# A nanobody against a DUF3168 domain: substitutions at a helix-and-strand site

The target is a DUF3168 domain-containing protein from Aeromonas; the sequence used may be a single domain of it.

Target sequence: MIEAAIIKTIKTCYSNAYLGFLPEGTSNGVVVSVLSTRALPLLKRTELRRRDAIINLKIFGASVIEAKDIQHKLMRLFDGVKIDVDARGYRYEMVINVVNANDMFLGTDKFSQLDISVIYYEYPII

The binder is a nanobody, a single antibody domain that reaches its target mainly through three loops, CDR1, CDR2 and CDR3. Residues in both proteins are numbered sequentially along the chains shown, not by an antibody scheme.

Starting nanobody sequence: QVQLQESGGGLVAAGGSLRLSCAASGNIDKVPTTGWYRQAPGKERELVASITLLGETDYADSVKGRFTISRDNAKNTVYLAMASLKPEDTAVYYCAAVSLEGKSFYLSDIDGVAYWGQGTQVTVSS

In silico complex, binder last:
């Protein structure tokens, strides 16, 4: 699950990374969810596992400044990075790019956001 | 490429204080964690303290409560404030960093450290 690889990557510098929603009783952290997954053109059998995902990061900080600071640091950390990560029994070979950044400070939930493009291969760990 | 430059080492009496600085230059955006190793004569390098891009810290048990690691993002500089110094703290102190594009994401994995400084000598006299 590609979200697990992204969460593990965020946790190299920020421990409060979660899948789908903030845990009950938690008000701060980065929430990771998949917005879309696209199949890339199939050219050869080895490319059948190649995927392109758009992943959303919702960033909840103790303040607007903290949320924006986290957003900017993660944006610079992820943009243009090529990394390999093992998560939940799979190896992920990923190329990550930042494709959108915005904020939602008007409403009940206040957060900054970052959308990343992830082109990846997923291999079972033997 | 990242270059790390240490400063602030020297001779100090037992019970005294020093502050080490590590100035980073180059493409530091992919560096999730920076920290300090030390090497006493005839001993292996050991991790002393680490700080992540988002400010999360960790310390060796031998220095907890006496050393404080911090960072100044505007200056791309990591500091090690050393207090209550003991003769056992005498060592060469090395700034060290990992890269998301390197062999390891964890500063505790010495073989995975992507960047090393030249080292600065700290000598604590009895």
């Amino acid at each position: 699950m590609i979200e697990a690889a992204i969460i593990k990557t965020i946790k190299t510098c920020y421990s409060n990374a979660y899948l789908g929603f903030l845990p009950e009783g938690t008000s701060n952290g980065v929430v990771v969810s998949v917005l879309s997954t696209r199949a890339l053109p199939l050219l050869k059998r080895t490319e059948l596992r190649r995927r392109d995902a758009i992943i959303n990061l919702k960033i909840f900080g103790a303040s607007v400044i903290e949320a924006k600071d986290i957003q900017h640091k993660l944006m610079r950390l992820f943009d243009g990075v090529k990394i390999d990560v093992d998560a939940r029994g799979y190896r992920y070979e990923m190329v990550i790019n930042v494709v959108n950044a915005n904020d939602m400070f008007l409403g009940t939930d206040k957060f900054s956001q970052l959308d990343i493009s992830v082109i990846y291969y997923e291999y079972p760990i033997i | 490429q990242v270059q790390l430059q240490e400063s602030g080492g020297g001779l100090v009496a037992a019970g005294g204080s020093l502050r080490l600085s590590c100035a980073a230059s180059g493409n530091i955006d992919k560096v999730p964690t920076t920290g300090w190793y030390r090497q006493a004569p005839g001993k292996e390098r050991e991790l002393v303290a680490s700080i992540t891009l988002l400010g999360e810290t960790d310390y060796a048990d031998s220095v907890k409560g006496r050393f404080t690691i911090s960072r100044d993002n505007a200056k791309n500089t990591v500091y090690l404030a050393m207090a209550s110094l003991k003769p056992e703290d005498t060592a060469v102190y090395y700034c060290a960093a990992v890269s998301l594009e390197g062999k390891s994401f964890y500063l505790s994995d010495i073989d995975g450290v992507a960047y090393w400084g030249q080292g600065t000598q700290v000598t604590v006299s009895s």

Every verdict on binding here derives from a predicted interface score, and the structures are computed too; nothing has been measured.

The site on the target combines three surfaces. One helix contributes T9, K11, T12 and C13 and runs into a loop with Y14 and S15. A second helix offers I70, K73, L74, R76, L77 and F78. Beside them lie strand residues from G80 to D86, with R91 nearby. The surface is therefore mixed: greasy patches around L77, V81 and I83, basic side chains at K73 and R76, and exposed backbone that can form hydrogen bonds.

In the starting model, CDR1 of the nanobody lies over both helices. Its D29 forms a salt bridge with target R76, K30 bonds to the backbone of R76 and D79, and P32 and T33 meet T12. In CDR2, T52 bonds to the backbone of C13, L53 and L54 cover the second helix, and E56 bonds to S15. In CDR3, L100 sits against T9, L77 and V81, E101 against V81, and F105 against T12 and V85. This design is the first reference; a variant replaces it only when its predicted affinity is higher.

## 1. P32T

The first variant carries the substitution P32T in CDR1. Its predicted affinity is lower, so the starting design remains the reference. P32 packs against target T12, whereas with T32 the model no longer settles on a dependable way of docking. Threonine is more polar than proline, which may suit this contact less well.

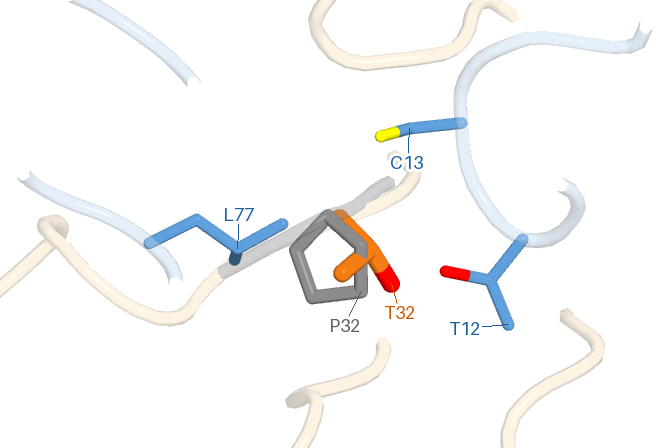
Close-up of P32T, with the old side chain in gray, the new one in orange and target residues T12, C13 and L77 in blue. Each close-up shows one of several predicted models, with close polar atoms joined by dashes; the discussion ignores those that don't recur across predictions.

## 2. T33N

Next door in CDR1, T33 becomes asparagine. The predicted affinity is much lower, and the reference stands. The side chain of T33 hydrogen-bonds to the backbone of target T12. Asparagine is also polar and could in principle form such a bond, but the prediction yields no reliable complex. Its somewhat larger side chain may be the difficulty.

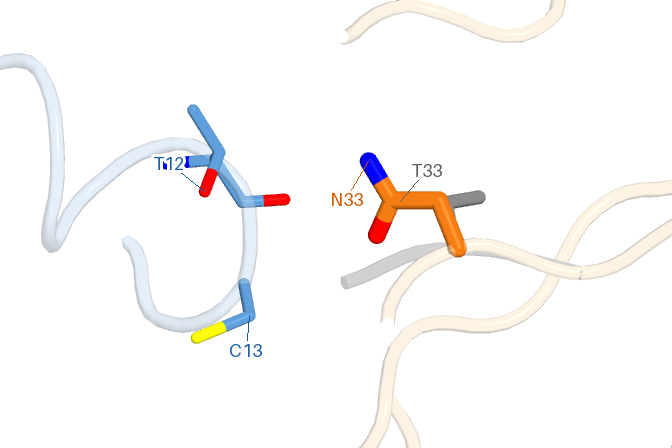
Close-up of T33N laid onto the pose of the earlier design, with target residues T12 and C13.

## 3. P32L

This variant returns to position 32 and places leucine there. Much lower predicted affinity is the result, and the reference is kept. The contact of P32 with T12 gives way to a model without a trustworthy binding mode. Leucine is as nonpolar as the site might seem to want, so greasiness alone is not enough here; the contacts do not say what else is missing.

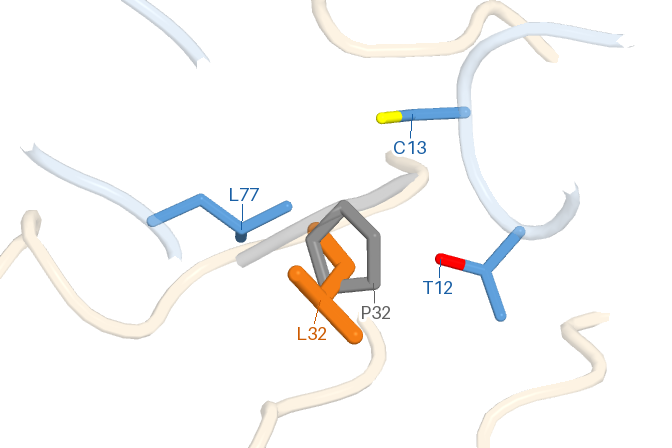
Close-up of P32L laid onto the pose of the earlier design, with target residues T12, C13 and L77.

## 4. L54I

In CDR2, L54 is replaced by isoleucine. Predicted affinity drops sharply and the reference does not change. L54 touches C13, Y14, I70 and K73, bridging the two helices of the target. Isoleucine has the same atoms in a different arrangement, yet the model loses confidence in the whole complex. The shape of the side chain, not only its greasiness, probably matters.

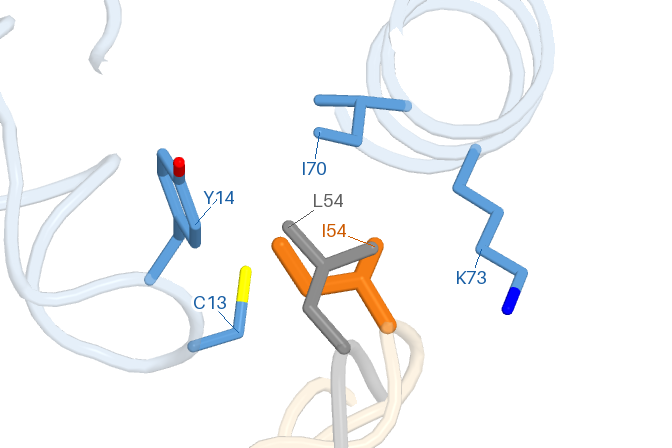
Close-up of L54I, with target residues C13, Y14, I70 and K73.

## 5. L53F

The neighbouring CDR2 residue, L53, is exchanged for phenylalanine. This variant is predicted to bind far more weakly than the reference, which is retained. L53 packs on K73 and L77 of the second helix. With F53 in its place, no well-defined complex emerges. Phenylalanine is larger, and a likely reading is that the space beside this helix does not readily take the extra bulk.

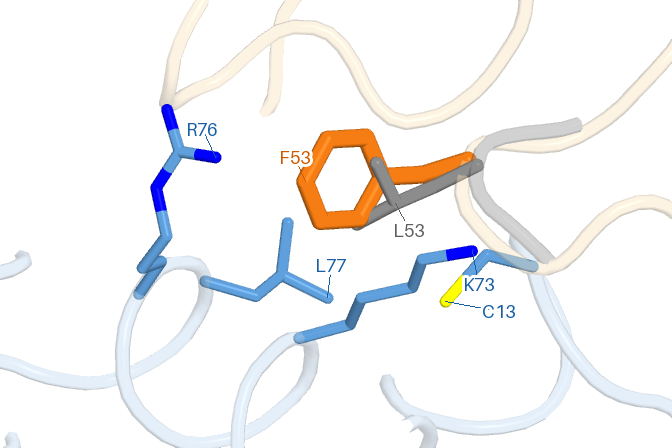
Close-up of L53F, with target residues C13, K73, R76 and L77.

## 6. L54D

Position 54 is tried again, now with aspartate. The predicted affinity is again much lower, leaving the reference in place. Although K73 is close by and could attract a negative charge, L54 also rests on C13, Y14 and I70. The model finds no convincing arrangement for D54. A small charged group probably cannot replace a greasy one in this spot.

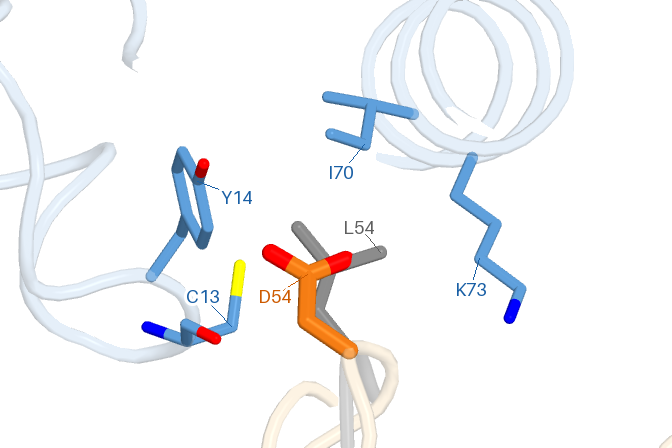
Close-up of L54D laid onto the pose of the earlier design, with target residues C13, Y14, I70 and K73.

## 7. L100D

The same exchange of leucine for aspartate is made in CDR3, at L100. A large fall in predicted affinity follows, and the reference holds. L100 packs on T9, L77 and V81, joining both helices to the strand region. D100 leaves the prediction without a firm pose, plausibly because a charge is poorly accommodated next to L77 and V81.

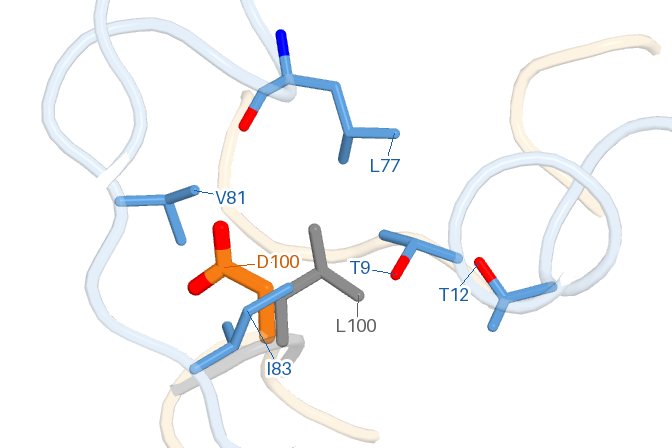
Close-up of L100D laid onto the pose of the earlier design, with target residues T9, T12, L77, V81 and I83.

## 8. T33E

T33 in CDR1 now becomes glutamate. For this variant the predicted affinity is far lower, so the reference continues unchanged. Threonine's hydrogen bond to the backbone of T12 is no longer supported by any confident model. Glutamate is longer than threonine and charged; as with asparagine, its greater size may count against it.

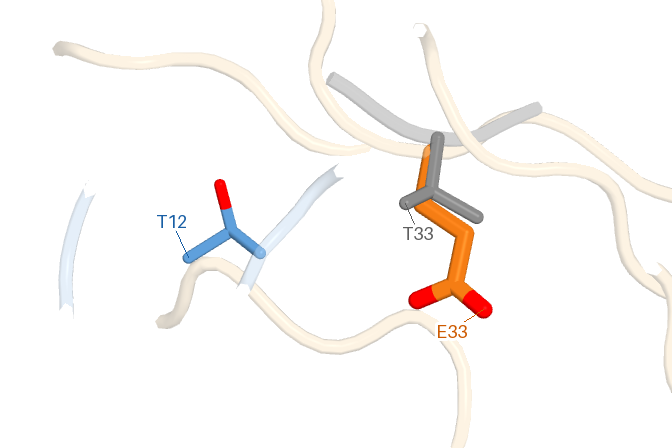
Close-up of T33E laid onto the pose of the earlier design, with target residue T12.

## 9. F105S

Near the end of CDR3, F105 is changed to serine. Predicted affinity is higher, and this variant becomes the new reference. The contacts do not explain why: F105 packs on T12 and V85, while S105 makes only slight contact with T12, and K30 also loses its packing on V81. What can be said is that the large aromatic group is not needed here in the model.

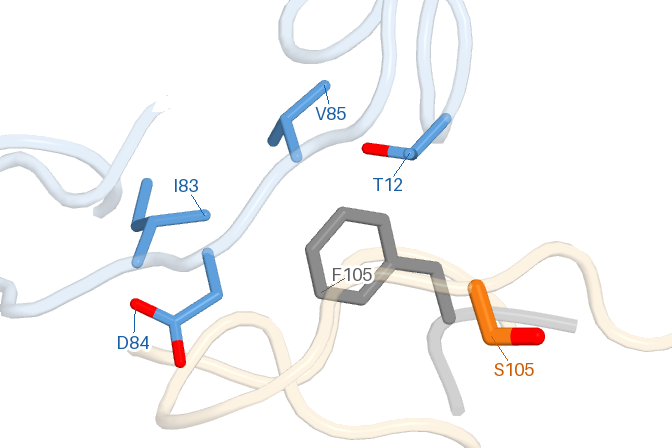
Close-up of F105S, with target residues T12, I83, D84 and V85.

## 10. L54F

The reference, now with S105, receives phenylalanine at position 54. The variant has higher predicted affinity and is carried forward. F54 keeps all four partners of L54, namely C13, Y14, I70 and K73, and adds L74 and L77. Its larger nonpolar surface probably covers more of the second helix. Around it, K30 regains V81, L53 gains a backbone hydrogen bond to K73, and P32 moves its packing from T12 to C13, while T33 loses its bond to the backbone of T12.

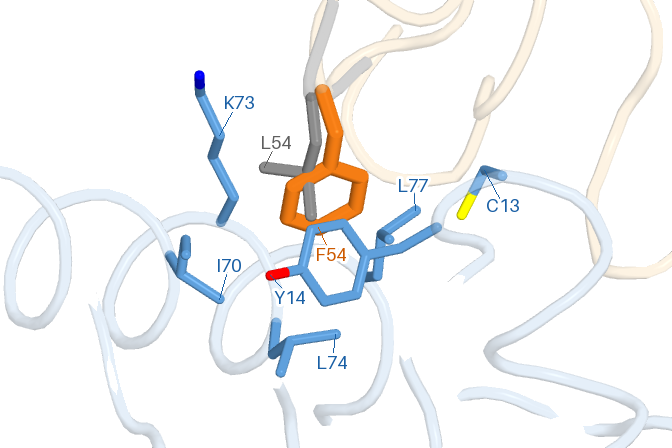
Close-up of L54F, with target residues C13, Y14, I70, K73, L74 and L77.

## 11. G55D

Beside F54, glycine 55 becomes aspartate. This raises the predicted affinity, and the variant is the new reference. Neither G55 nor D55 has a steady contact with the target, so any benefit is indirect; a negative charge facing a site with several basic residues is one possible reason. Elsewhere, S104 and target D84 gain a backbone-to-backbone hydrogen bond, but L53 loses its packing on K73, L100 loses V81, and framework residue R71 comes close to K73, a pairing of like charges.

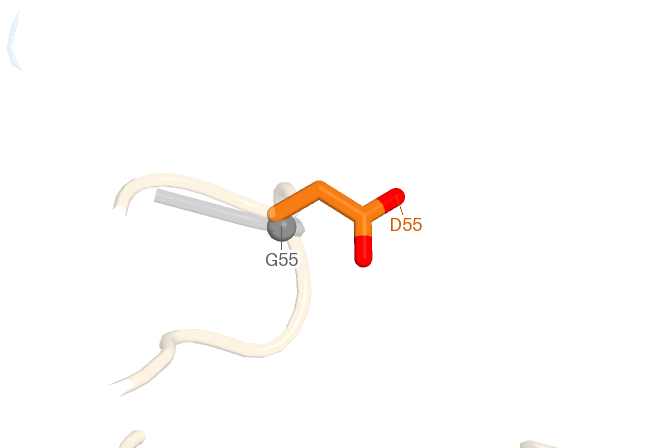
Close-up of G55D, where no target residue lies close enough to be drawn.

## 12. P32Y

CDR1 position 32 is revisited with tyrosine. The predicted affinity is much lower and the reference is not replaced. In this reference P32 packs on C13 and L77. With Y32 the prediction fails to converge on a credible complex. Tyrosine is far bulkier than proline and carries a polar hydroxyl, either of which may be unwelcome against these two residues.

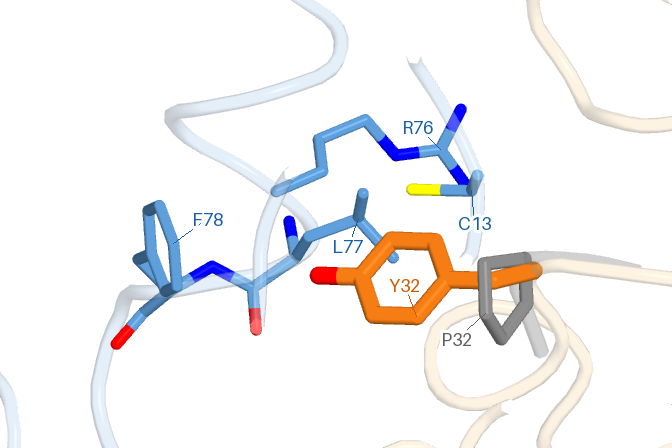
Close-up of P32Y laid onto the pose of the earlier design, with target residues C13, R76, L77 and F78.

## 13. T33Y

Tyrosine is also placed at the adjacent position, 33. Here too predicted affinity is far lower, and the reference remains. T33 now only grazes T12 and C13, whereas Y33 packs properly on T12, and L53 regains K73. The cost appears elsewhere: K30 loses its bond to the backbone of L77, P32 its packing on L77, and E101 its bond to the backbone of K82. The large ring probably gains its own contact at the expense of its neighbours'.

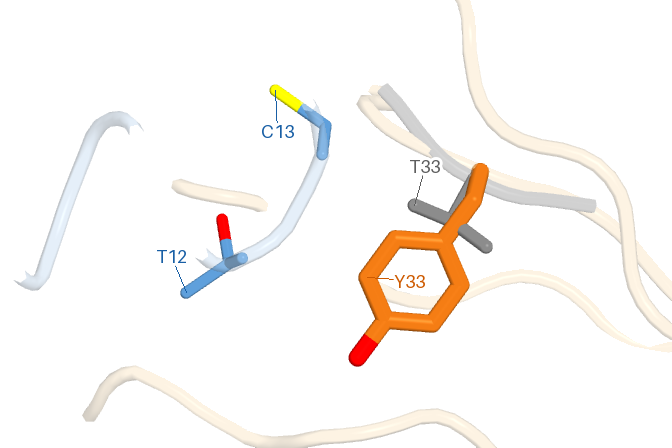
Close-up of T33Y, with target residues T12 and C13.

## 14. P32I, L53V, K103R and S104P

Four substitutions arrive together: P32I in CDR1, L53V in CDR2, and K103R and S104P in CDR3. The combined variant has higher predicted affinity and becomes the reference. I32 keeps the packing on C13 and L77. V53 keeps the backbone bond to K73 but gives up packing on L77. R103 forms a salt bridge with D86, where K103 made only faint contact with D84, though it also lies near the like-charged R91. P104 trades a backbone bond with D84 for packing on I83. The gain belongs to the set; this variant cannot divide it.

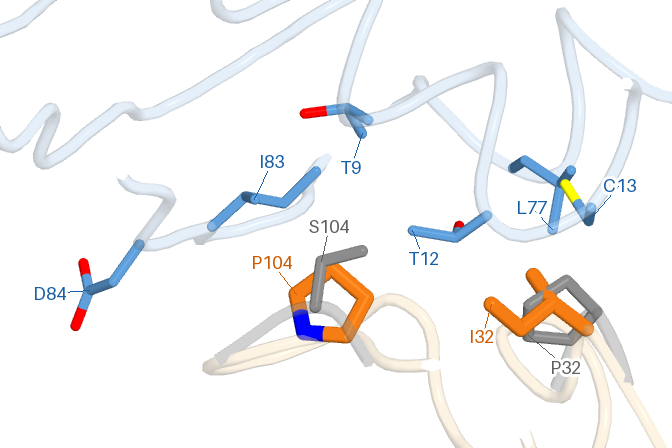
Close-up of S104P and P32I, with target residues T9, T12, C13, L77, I83 and D84.

## 15. F54Y

At position 54, phenylalanine is exchanged for tyrosine. Predicted affinity falls a long way, and the reference is unchanged. Y54 still packs on Y14, I70 and K73 but loses C13, L74 and L77. The whole pose shifts, and both K30 and I32 lose their hold on L77. The two side chains differ only by a hydroxyl, so its polarity is the likely problem in this mostly greasy setting.

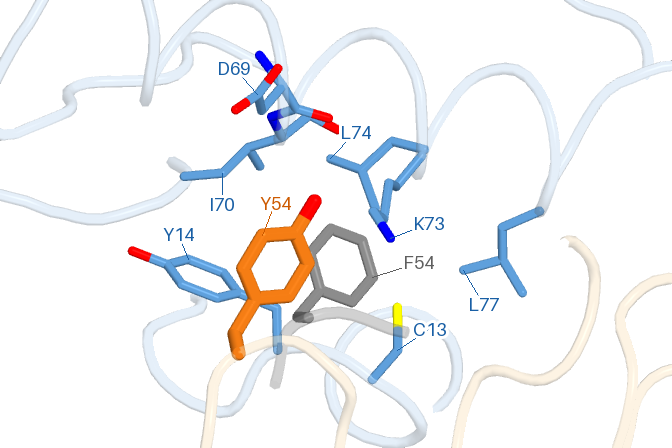
Close-up of F54Y, with target residues C13, Y14, D69, I70, K73, L74 and L77.

## 16. P104S

This variant puts serine back at position 104 and leaves the other three changes of the set in place. Its predicted affinity is lower, and P104 stays in the reference. P104 packs on I83; S104 has only loose contact with T12, I83 and D84. Proline therefore contributes to the predicted gain of the set, probably through its nonpolar surface against I83.

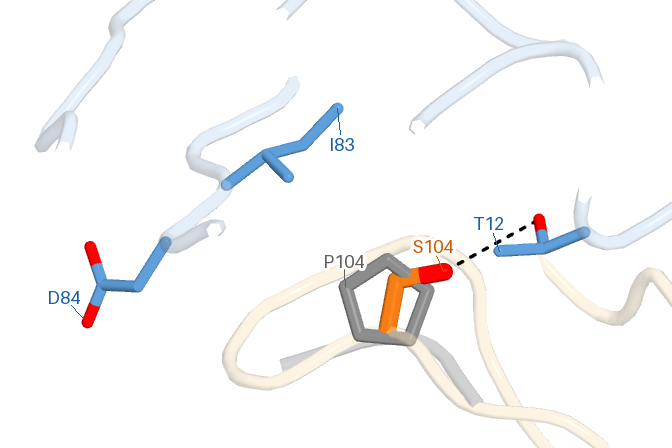
Close-up of P104S, with target residues T12, I83 and D84.

## 17. T52D

In CDR2, T52 becomes aspartate. The outcome is a much lower predicted affinity, with the reference kept. The side chain of T52 hydrogen-bonds to the backbone of C13 and also packs on that residue. For D52 there is no pose the model supports with confidence. A negative charge seems a poor substitute for threonine's small, neutral side chain.

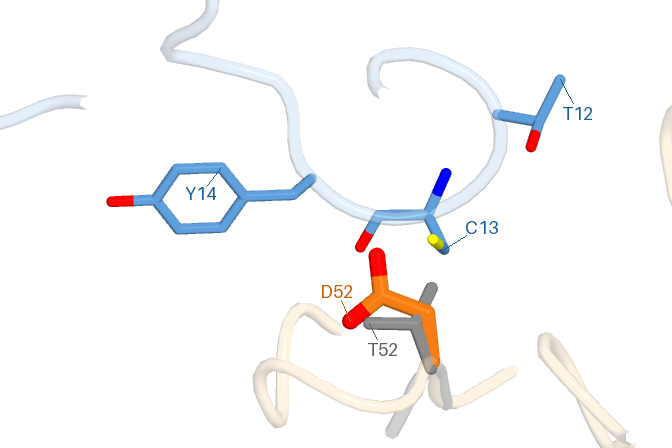
Close-up of T52D laid onto the pose of the earlier design, with target residues T12, C13 and Y14.

## 18. T52L

The same threonine is replaced by leucine. Predicted affinity is once more far lower, and the reference stands. L52 still packs on C13 but cannot make the side-chain hydrogen bond. I32 and P104 both gain packing on T12, yet V53 loses its backbone bond to K73 and E56 its packing on Y14. Greasy contact alone evidently does not replace what threonine provides in the model.

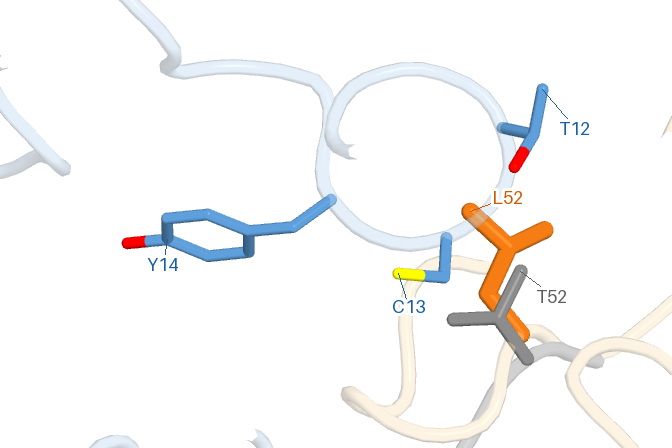
Close-up of T52L, with target residues T12, C13 and Y14.

## The final design

The best design overall is the variant with the four joint substitutions, built on F105S, L54F and G55D. Its predicted affinity is far higher than that of the starting nanobody, and its modelled interface is confident.

Final nanobody sequence: QVQLQESGGGLVAAGGSLRLSCAASGNIDKVITTGWYRQAPGKERELVASITVFDETDYADSVKGRFTISRDNAKNTVYLAMASLKPEDTAVYYCAAVSLEGRPSYLSDIDGVAYWGQGTQVTVSS

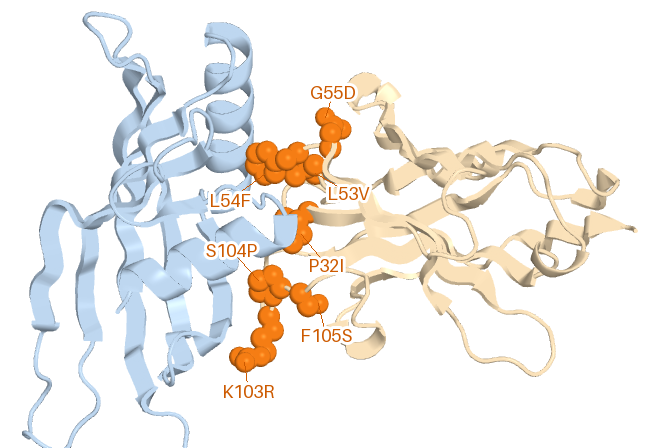
The whole final complex, with the target in pale blue, the binder in pale orange and the side chains that differ from the start as orange spheres.

## What this target wants from a binder

The predictions favor a nonpolar aromatic side chain at position 54, where phenylalanine spans C13, Y14, I70, K73, L74 and L77. Leucine serves less well, and isoleucine, aspartate and tyrosine all fare badly, so both shape and lack of polarity seem to count.

Position 52 favors threonine, which pairs a hydrogen bond to the backbone of C13 with packing on the same residue; neither a charge nor a purely greasy side chain replaces it. Position 33 also favors threonine. Asparagine, glutamate and tyrosine all fail there, even though threonine's own contact becomes slight in later references, so a small side chain appears to be the safer choice.

In CDR3, a greasy residue at 100 suits the surface around T9 and L77, and aspartate does not. Proline at 104 is favored against I83, as its reversal shows. At 105 serine is preferred to phenylalanine, for reasons the contacts leave open.

Other lessons are less certain. Isoleucine at 32, valine at 53 and arginine at 103 are tested only as part of a set, so their separate effects are unknown. Position 32 is sensitive: threonine, leucine and tyrosine all lower the predicted affinity, though in earlier references. Phenylalanine at 53 looks too large. The salt bridge from R103 to D86 is reasonable chemistry, but its value is unproven. Aspartate at 55 helps without touching the target.

K30 and E56 are never varied, yet they hold the backbone around L77 and the loop at S15 in the final model, which makes them sensible to keep. Above all, the predictions advise against placing charge where the target offers a greasy surface, and against adding bulk in CDR1 where the fit is already close.